# Designing a nanobody against a staphylococcal heme oxygenase

The target is the staphylobilin-producing heme oxygenase of Staphylococcus haemolyticus.

Target sequence: MFVVTNRITVKKGFAEKMAPRFTKGGKIEALQGFHKIEVWKVTRDHENEDMYVNTWWETEKDFEAWTKSDAFKEAHQNRDKTSSESSPVISSEIVKATVLSTLN

Starting nanobody, numbered sequentially rather than by an antibody scheme: EVQLVESGGGLVQPGGSLRLSCAASGFTSEDYDDSWVRQAPGKGLEWVAVIFKYSESTDYVDSVKGRFTISRDNAKKSLYLQMNSLRAEDTAVYYCAREGLFSGAFGGGSVVRGQGTLVTVSS

This is the structural model for those sequences.
């Protein structure tokens, strides 16, 4: 099991308004090797809010195949990168991990 | 090729109104959140308004709440900003921006932004 976490910092008050955009698009659930997506709001008292967009994949190759898809390319098509002054997203960071153990 | 084109800017007196338009072309998906941002002379970009597709909500920077209204017409592929009770501090180049919606690990998605339209509020 391969996990990808996108750590997103957004302007205060926007995490809950933005969260549906990551789960209601309907495009990722049909992809090979996709297991689950969860959107977390990090619980801390800051001027900005942190969100974690977590996806579980069968393999890293399944995740990489998604990053090459037409849906992914369209969503990441841009002429300027996101900045704090031009959208509610301030910054983001991708973290990739392999699951070593699980208790169910 | 994706493109956003703003129009409707101009010179207006304080207390006046303008309606900005943003025409979108070349997009193959209808899954977008759209926003207006502005840049006052000598200042950085300021987010002004956003319309969220899936939560069907809007929000505004506090300084324009009650005066500005963002709307979207998907059939015309157009985004609008109705600006009422304009003030001198609203003088800026206004840009529309579109962020592609995607379900997945890459958040903070790509932003397409137009060339801007100048709004000058002066007596």
């Amino acid at each position: 099991m391969f996990v990808v976490t996108n750590r997103i910092t957004v302007k205060k008050g926007f995490a809950e308004k933005m969260a549906p955009r990551f789960t209601k698009g309907g495009k990722i659930e049909a992809l090979q090797g996709f297991h689950k997506i969860e959107v977390w709001k990090v619980t801390r008292d800051h001027e900005n809010e942190d969100m974690y967009v977590n996806t579980w994949w069968e393999t890293e190759k399944d995740f990489e195949a998604w990053t090459k898809s037409d849906a992914f390319k369209e969503a990441h098509q841009n002429r300027d990168k996101t900045s704090s002054e031009s959208s509610p997203v301030i910054s983001s960071e991708i973290v990739k991990a392999t699951v070593l153990s699980t208790l169910n | 090729e994706v493109q956003l084109v703003e129009s409707g800017g101009g010179l207006v007196q304080p207390g006046g109104s303008l309606r900005l338009s943003c025409a979108a072309s070349g997009f193959t998906s209808e899954d977008y959140d759209d926003s207006w941002v502005r840049q006052a002379p000598g200042k950085g970009l300021e987010w002004v308004a956003v319309i969220f597709k899936y939560s069907e909500s809007t929000d505004y920077v506090d300084s324009v709440k009650g005066r500005f209204t963002i709307s979207r017409d998907n059939a015309k592929k157009s985004l609008y900003l109705q600006m009422n009770s304009l003030r001198a501090e609203d003088t800026a180049v206004y840009y529309c921006a579109r962020e592609g919606l995607f379900s997945g690990a890459f958040g903070g998605g790509s932003v397409v932004r137009g060339q801007g339209t100048l709004v000058t509020v002066s007596s």

All structures and effects on binding are computed predictions, not measurements.

## The CDR3 loop

Problem: Binder G108, in CDR3, only grazes target V89. What does the swap G108P do?

Solution: The candidate probably ranks lower, so the starting design stays. Its binding position is uncertain, leaving no contacts to explain the result.

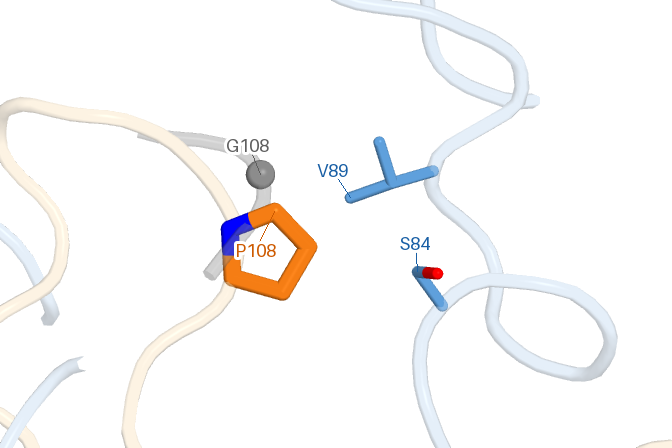
G108P near target S84 and V89, with the old residue in gray, the new one in orange and target residues in blue. The close-ups each come from a single predicted structure, whose polar contacts are dashed; the text goes by what most predictions agree on, which may be fewer bonds.

Problem: Binder G104 lies loosely among target F22, I28, I37, V53, T55 and W66. What comes of adding a methyl group with G104A?

Solution: Predicted binding is about the same, and the swap is not kept. The complex cannot be modelled reliably, so whether alanine reaches these mostly hydrophobic neighbours is unknown.

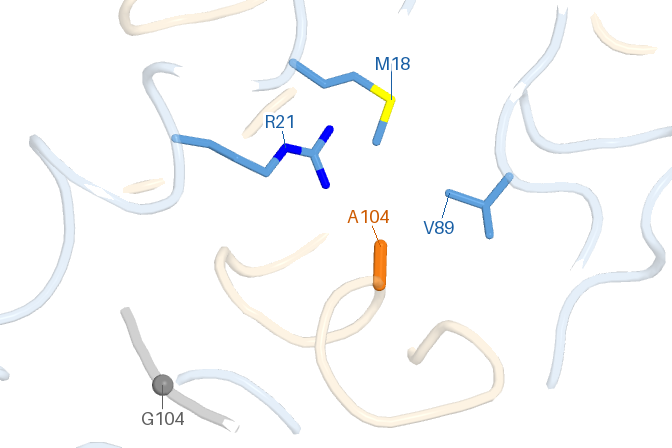
G104A with target M18, R21 and V89, the old binder laid onto the new pose.

Problem: Binder G107 brushes target N6, I8, F22 and S92. How does an aromatic ring, G107F, fare here?

Solution: It ranks lower and is dropped. There is no dependable structure, but the ring may compete for space with the binder's adjacent F106.

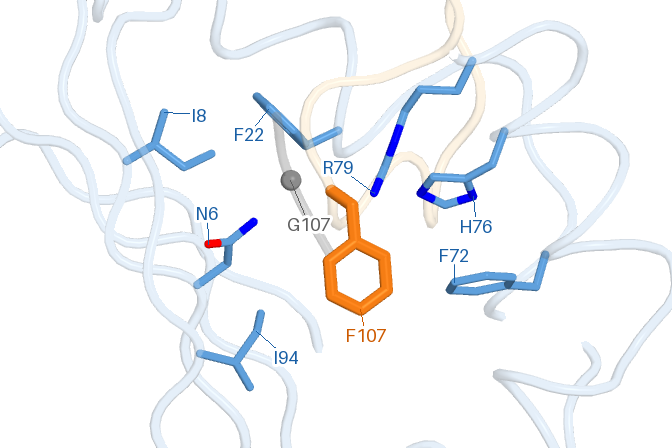
G107F among target N6, I8, F22, F72, H76, R79 and I94.

Problem: Binder F102 rests against target W66, A75 and H76, and binder G104 has its loose contacts around target F22. In CDR1 and CDR2, S29 and T58 skim target E74 and K17 respectively. What follows from S29L/T58K/F102G/G104P?

Solution: This candidate is predicted to bind worse and is set aside. Its placement is unclear. Proline may restrict the loop unfavourably, but no single swap can be blamed.

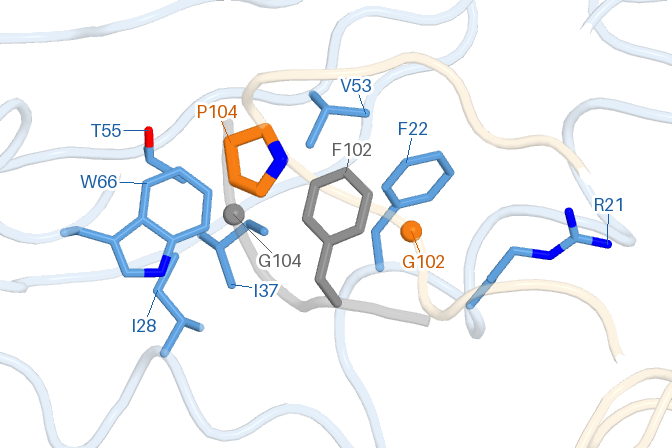
G104P and F102G with target R21, F22, I28, I37, V53, T55 and W66.

Problem: Binder F106 nestles among target F63, W66, T67, F72, H76 and I94. What happens when F106M trades its ring for a flexible chain?

Solution: The ranking slips slightly, and phenylalanine stays. Methionine cannot be placed with confidence; plausibly this aromatic cluster favors a ring, and nothing nearby replaces the lost one.

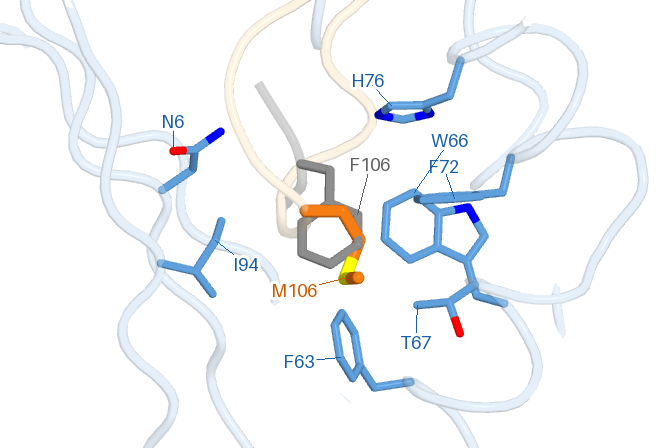
F106M amid target N6, F63, W66, T67, F72, H76 and I94.

## Contacts across the three CDRs

Problem: Binder D33 forms a salt bridge with target R21, and binder F52 lies against target F14, K17 and M18. In CDR3, F102 meets target W66, A75 and H76, while S103 touches target T23 and I28 and hydrogen-bonds to the latter's backbone. Where does D33Y/F52Y/F102M/S103D rank?

Solution: Lower than the starting design, which stands. No trustworthy arrangement emerges. Losing the salt bridge or bringing a charge near target I28 could each be costly, but the effects cannot be separated.

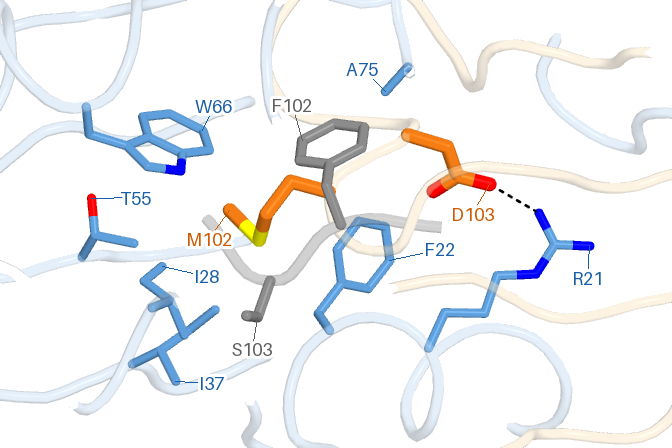
F102M and S103D with target R21, F22, I28, I37, T55, W66 and A75.

Problem: Binder F102 and F106 both contact target W66 and H76, while binder G107 lightly meets target N6 and F22. What does F102G/F106M/G107F do?

Solution: It ranks about level and is not carried forward. The binder shifts: its F107 takes over target F63, W66 and F72, and its M106 contacts target V53 and W66, with a backbone hydrogen bond to target N6. Binder G102 pairs its backbone with that of target R21, while binder S110 loses its backbone bond to target A75. The cluster apparently accepts a ring from either position 106 or 107.

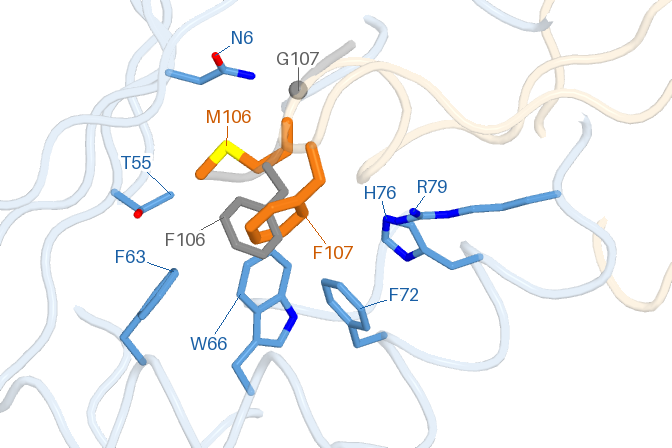
F106M and G107F beside target N6, T55, F63, W66, F72, H76 and R79.

Problem: Binder F52, in CDR2, covers target F14, K17 and M18. What is the effect of F52M alone?

Solution: Predicted binding is worse, so F52 remains. The docking is too uncertain to interpret, though a flat ring probably covers this patch better than a flexible chain.

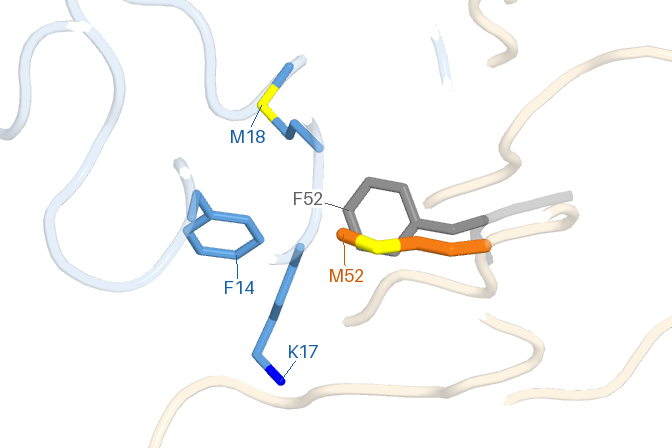
F52M facing target F14, K17 and M18.

Problem: Binder Y54, also in CDR2, leans on target P20, K24 and G25. Binder G104 sits loosely near target I28, and binder F106 occupies the aromatic cluster. How does Y54E/G104A/F106M compare?

Solution: It ranks lower and is discarded. No reliable contacts are available. F106M was slightly unfavourable alone and may contribute, but the part played by Y54E is not isolated.

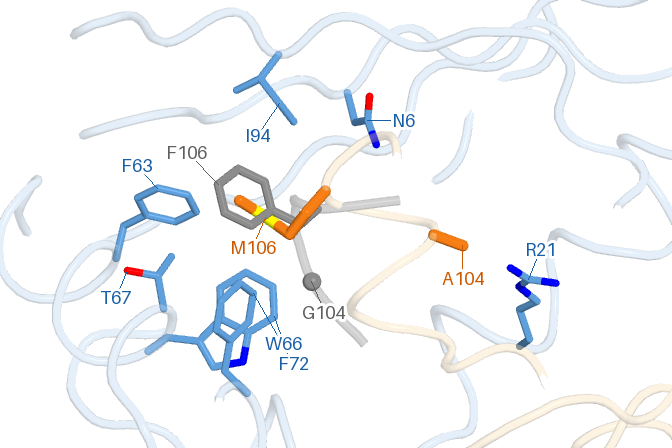
F106M and G104A with target N6, R21, F63, W66, T67, F72 and I94.

## CDR3 around target W66 and H76

Problem: Binder S110 touches target H76 and Q77 and hydrogen-bonds to the target backbone at A75 and Q77. Binder F102 and F106 both lie against target W66. What about F102G/F106M/S110G?

Solution: This candidate ranks slightly higher and becomes the best design so far. Binder G102 makes backbone-to-backbone hydrogen bonds with target R21 and K24. Binder M106 meets target F63, W66 and F72, its backbone bonding to target H76, while binder G110 only skims target H76 and R79. The glycines may let the loop settle in a way that offsets the missing ring at 106, but the credit belongs to the set.

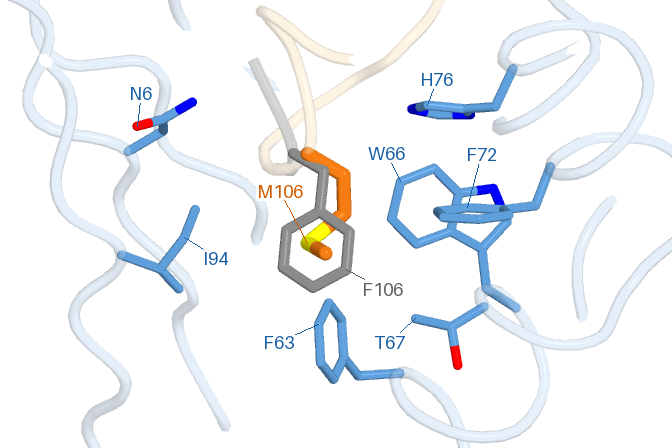
F106M surrounded by target N6, F63, W66, T67, F72, H76 and I94.

Problem: In this design, binder S103 has only glancing contact with target R21, F22, W66, A75 and H76. What does S103P change?

Solution: The ranking hardly moves, and serine stays. In a shifted pose, proline fits against target F22, I28, I37 and W66 and makes a backbone hydrogen bond to target H76. Losses elsewhere, including the bond from binder G102 to target K24, may cancel those gains.

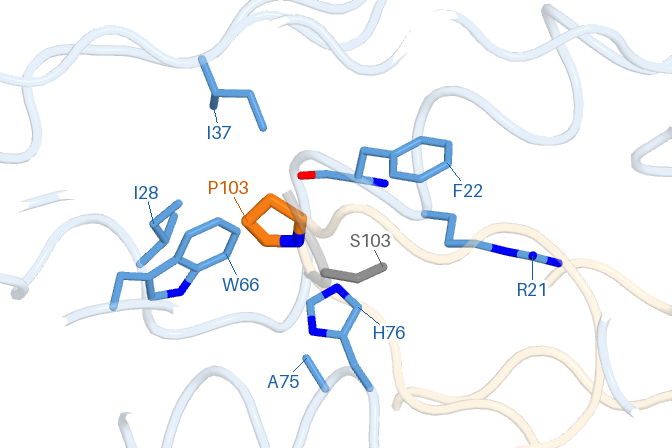
S103P among target R21, F22, I28, I37, W66, A75 and H76.

Problem: Binder G100 and S103 lightly touch target R21 and A75, binder G104 remains loose near target I28 and W66, and binder G107 bonds through its backbone to target N6. What results from G100P/S103P/G104A/G107F?

Solution: It is predicted to bind far better, and all four swaps are carried forward. The pose shifts, putting binder P103 against target I28, I37 and W66, binder A104 against target F72, and binder F107 among target F63, W66, F72 and I94. Binder P100 just grazes target A75. Binder M106 leaves target F63 and gains a backbone bond to target N6.

The prolines probably stiffen a loop shape that fills this hydrophobic pocket, with M106 making way for the ring. None of S103P, G104A or G107F helped alone in earlier designs, and G100P is never isolated, so no one swap can claim the gain.

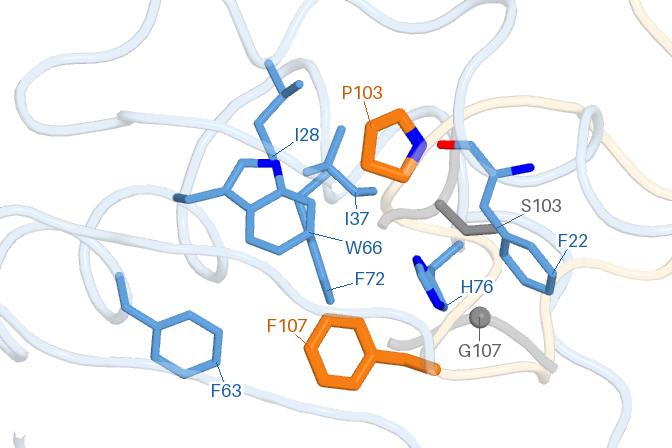
S103P and G107F with target F22, I28, I37, F63, W66, F72 and H76.

## The rim of the pocket

Problem: Binder Y54 now rests on target P20 and K24. How does Y54E fare by itself?

Solution: It ranks slightly higher, giving a new best design so far. Glutamate keeps the contact with target P20. Binder D31 gains a salt bridge with target K24, and binder V111 and R113 gain hydrogen bonds to target D80 and T82 respectively, while binder S55 and G102 lose theirs to target K17 and K24. Negative charge may suit this lysine-rich edge, although E54 forms no salt bridge itself and the earlier combination containing it ranked lower.

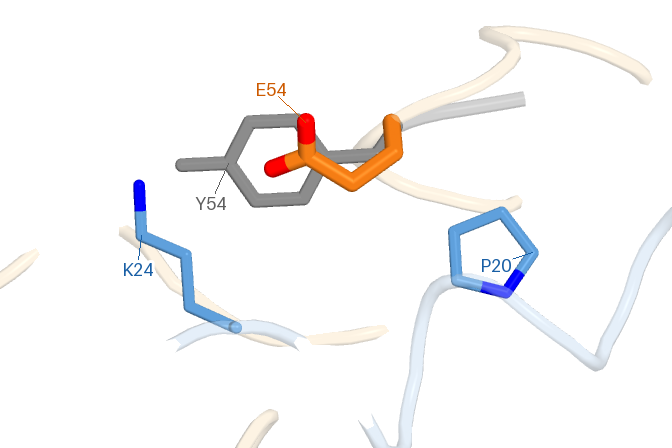
Y54E next to target P20 and K24.

Problem: Binder L101 lies along target R21 and K24, binder A104 touches target F72, and binder V111 pairs its backbone with that of target D80. What does L101V/A104G/V111D do?

Solution: The candidate ranks far lower and is rejected. Its binding mode is unresolved. Trimming two side chains may loosen the loop's fit, and aspartate may repel target D80, but neither cause is tested separately.

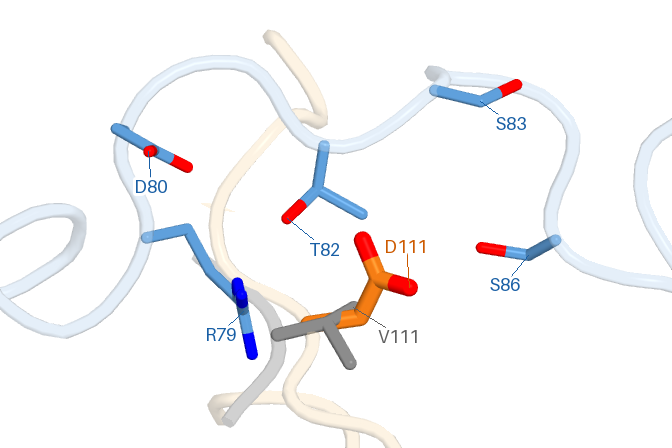
V111D near target R79, D80, T82, S83 and S86.

Problem: Binder G109 makes faint contact with target H76, R79 and D80. What happens with G109S?

Solution: Predicted binding is essentially unchanged, so glycine stays. Serine hydrogen-bonds to target H76 and touches target R79, but the hydrogen bonds from binder V111 and R113 to target D80 and T82 disappear. The exchange seems roughly even.

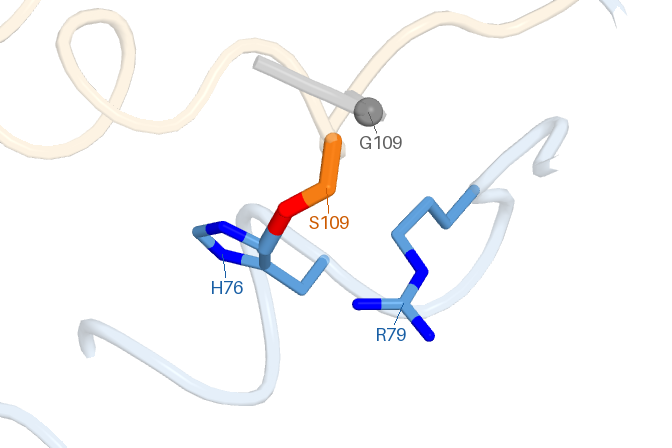
G109S alongside target H76 and R79.

## The whole interface

The best design overall carries Y54E/G100P/F102G/S103P/G104A/F106M/G107F/S110G. It ranks far higher than the start, and its interface is predicted with moderate confidence.

Final sequence: EVQLVESGGGLVQPGGSLRLSCAASGFTSEDYDDSWVRQAPGKGLEWVAVIFKESESTDYVDSVKGRFTISRDNAKKSLYLQMNSLRAEDTAVYYCAREPLGPAAMFGGGVVRGQGTLVTVSS

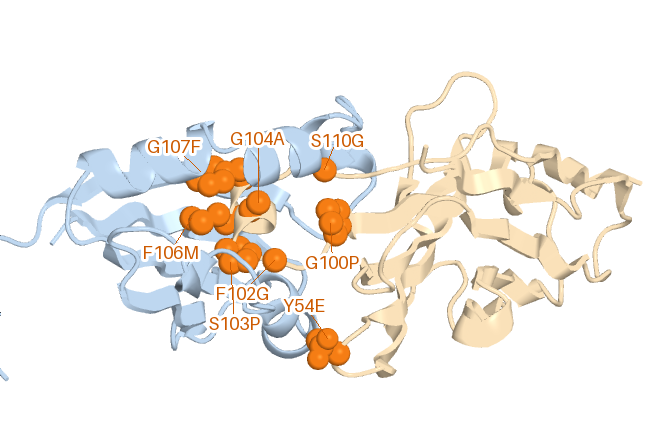
The final complex, with the target in pale blue, the binder in pale orange and side chains that differ from the start as orange spheres.

Above all, the predictions favor a CDR3 shaped to fill the target's hydrophobic pocket. Binder position 107 supplies an aromatic ring for target F63, W66, F72 and I94, while a flexible methionine at 106 reaches target V4, F22 and V53. Compact, nonpolar P103 and A104 complete the binder's fit, accompanied by P100 and by G102, whose backbone bonds to target R21. These residues are favored as a combination.

Outside the pocket, the predictions favor phenylalanine at binder position 52, over target F14, K17 and M18. Acidic residues suit the basic rim: binder D31, D33 and D59 pair with target K24, R21 and K17 respectively, and glutamate at 54 adds a slight predicted gain.

The modelled results argue against adjacent phenylalanines at binder positions 106 and 107, methionine at 52, the combination L101V/A104G/V111D and, less certainly, proline at 108.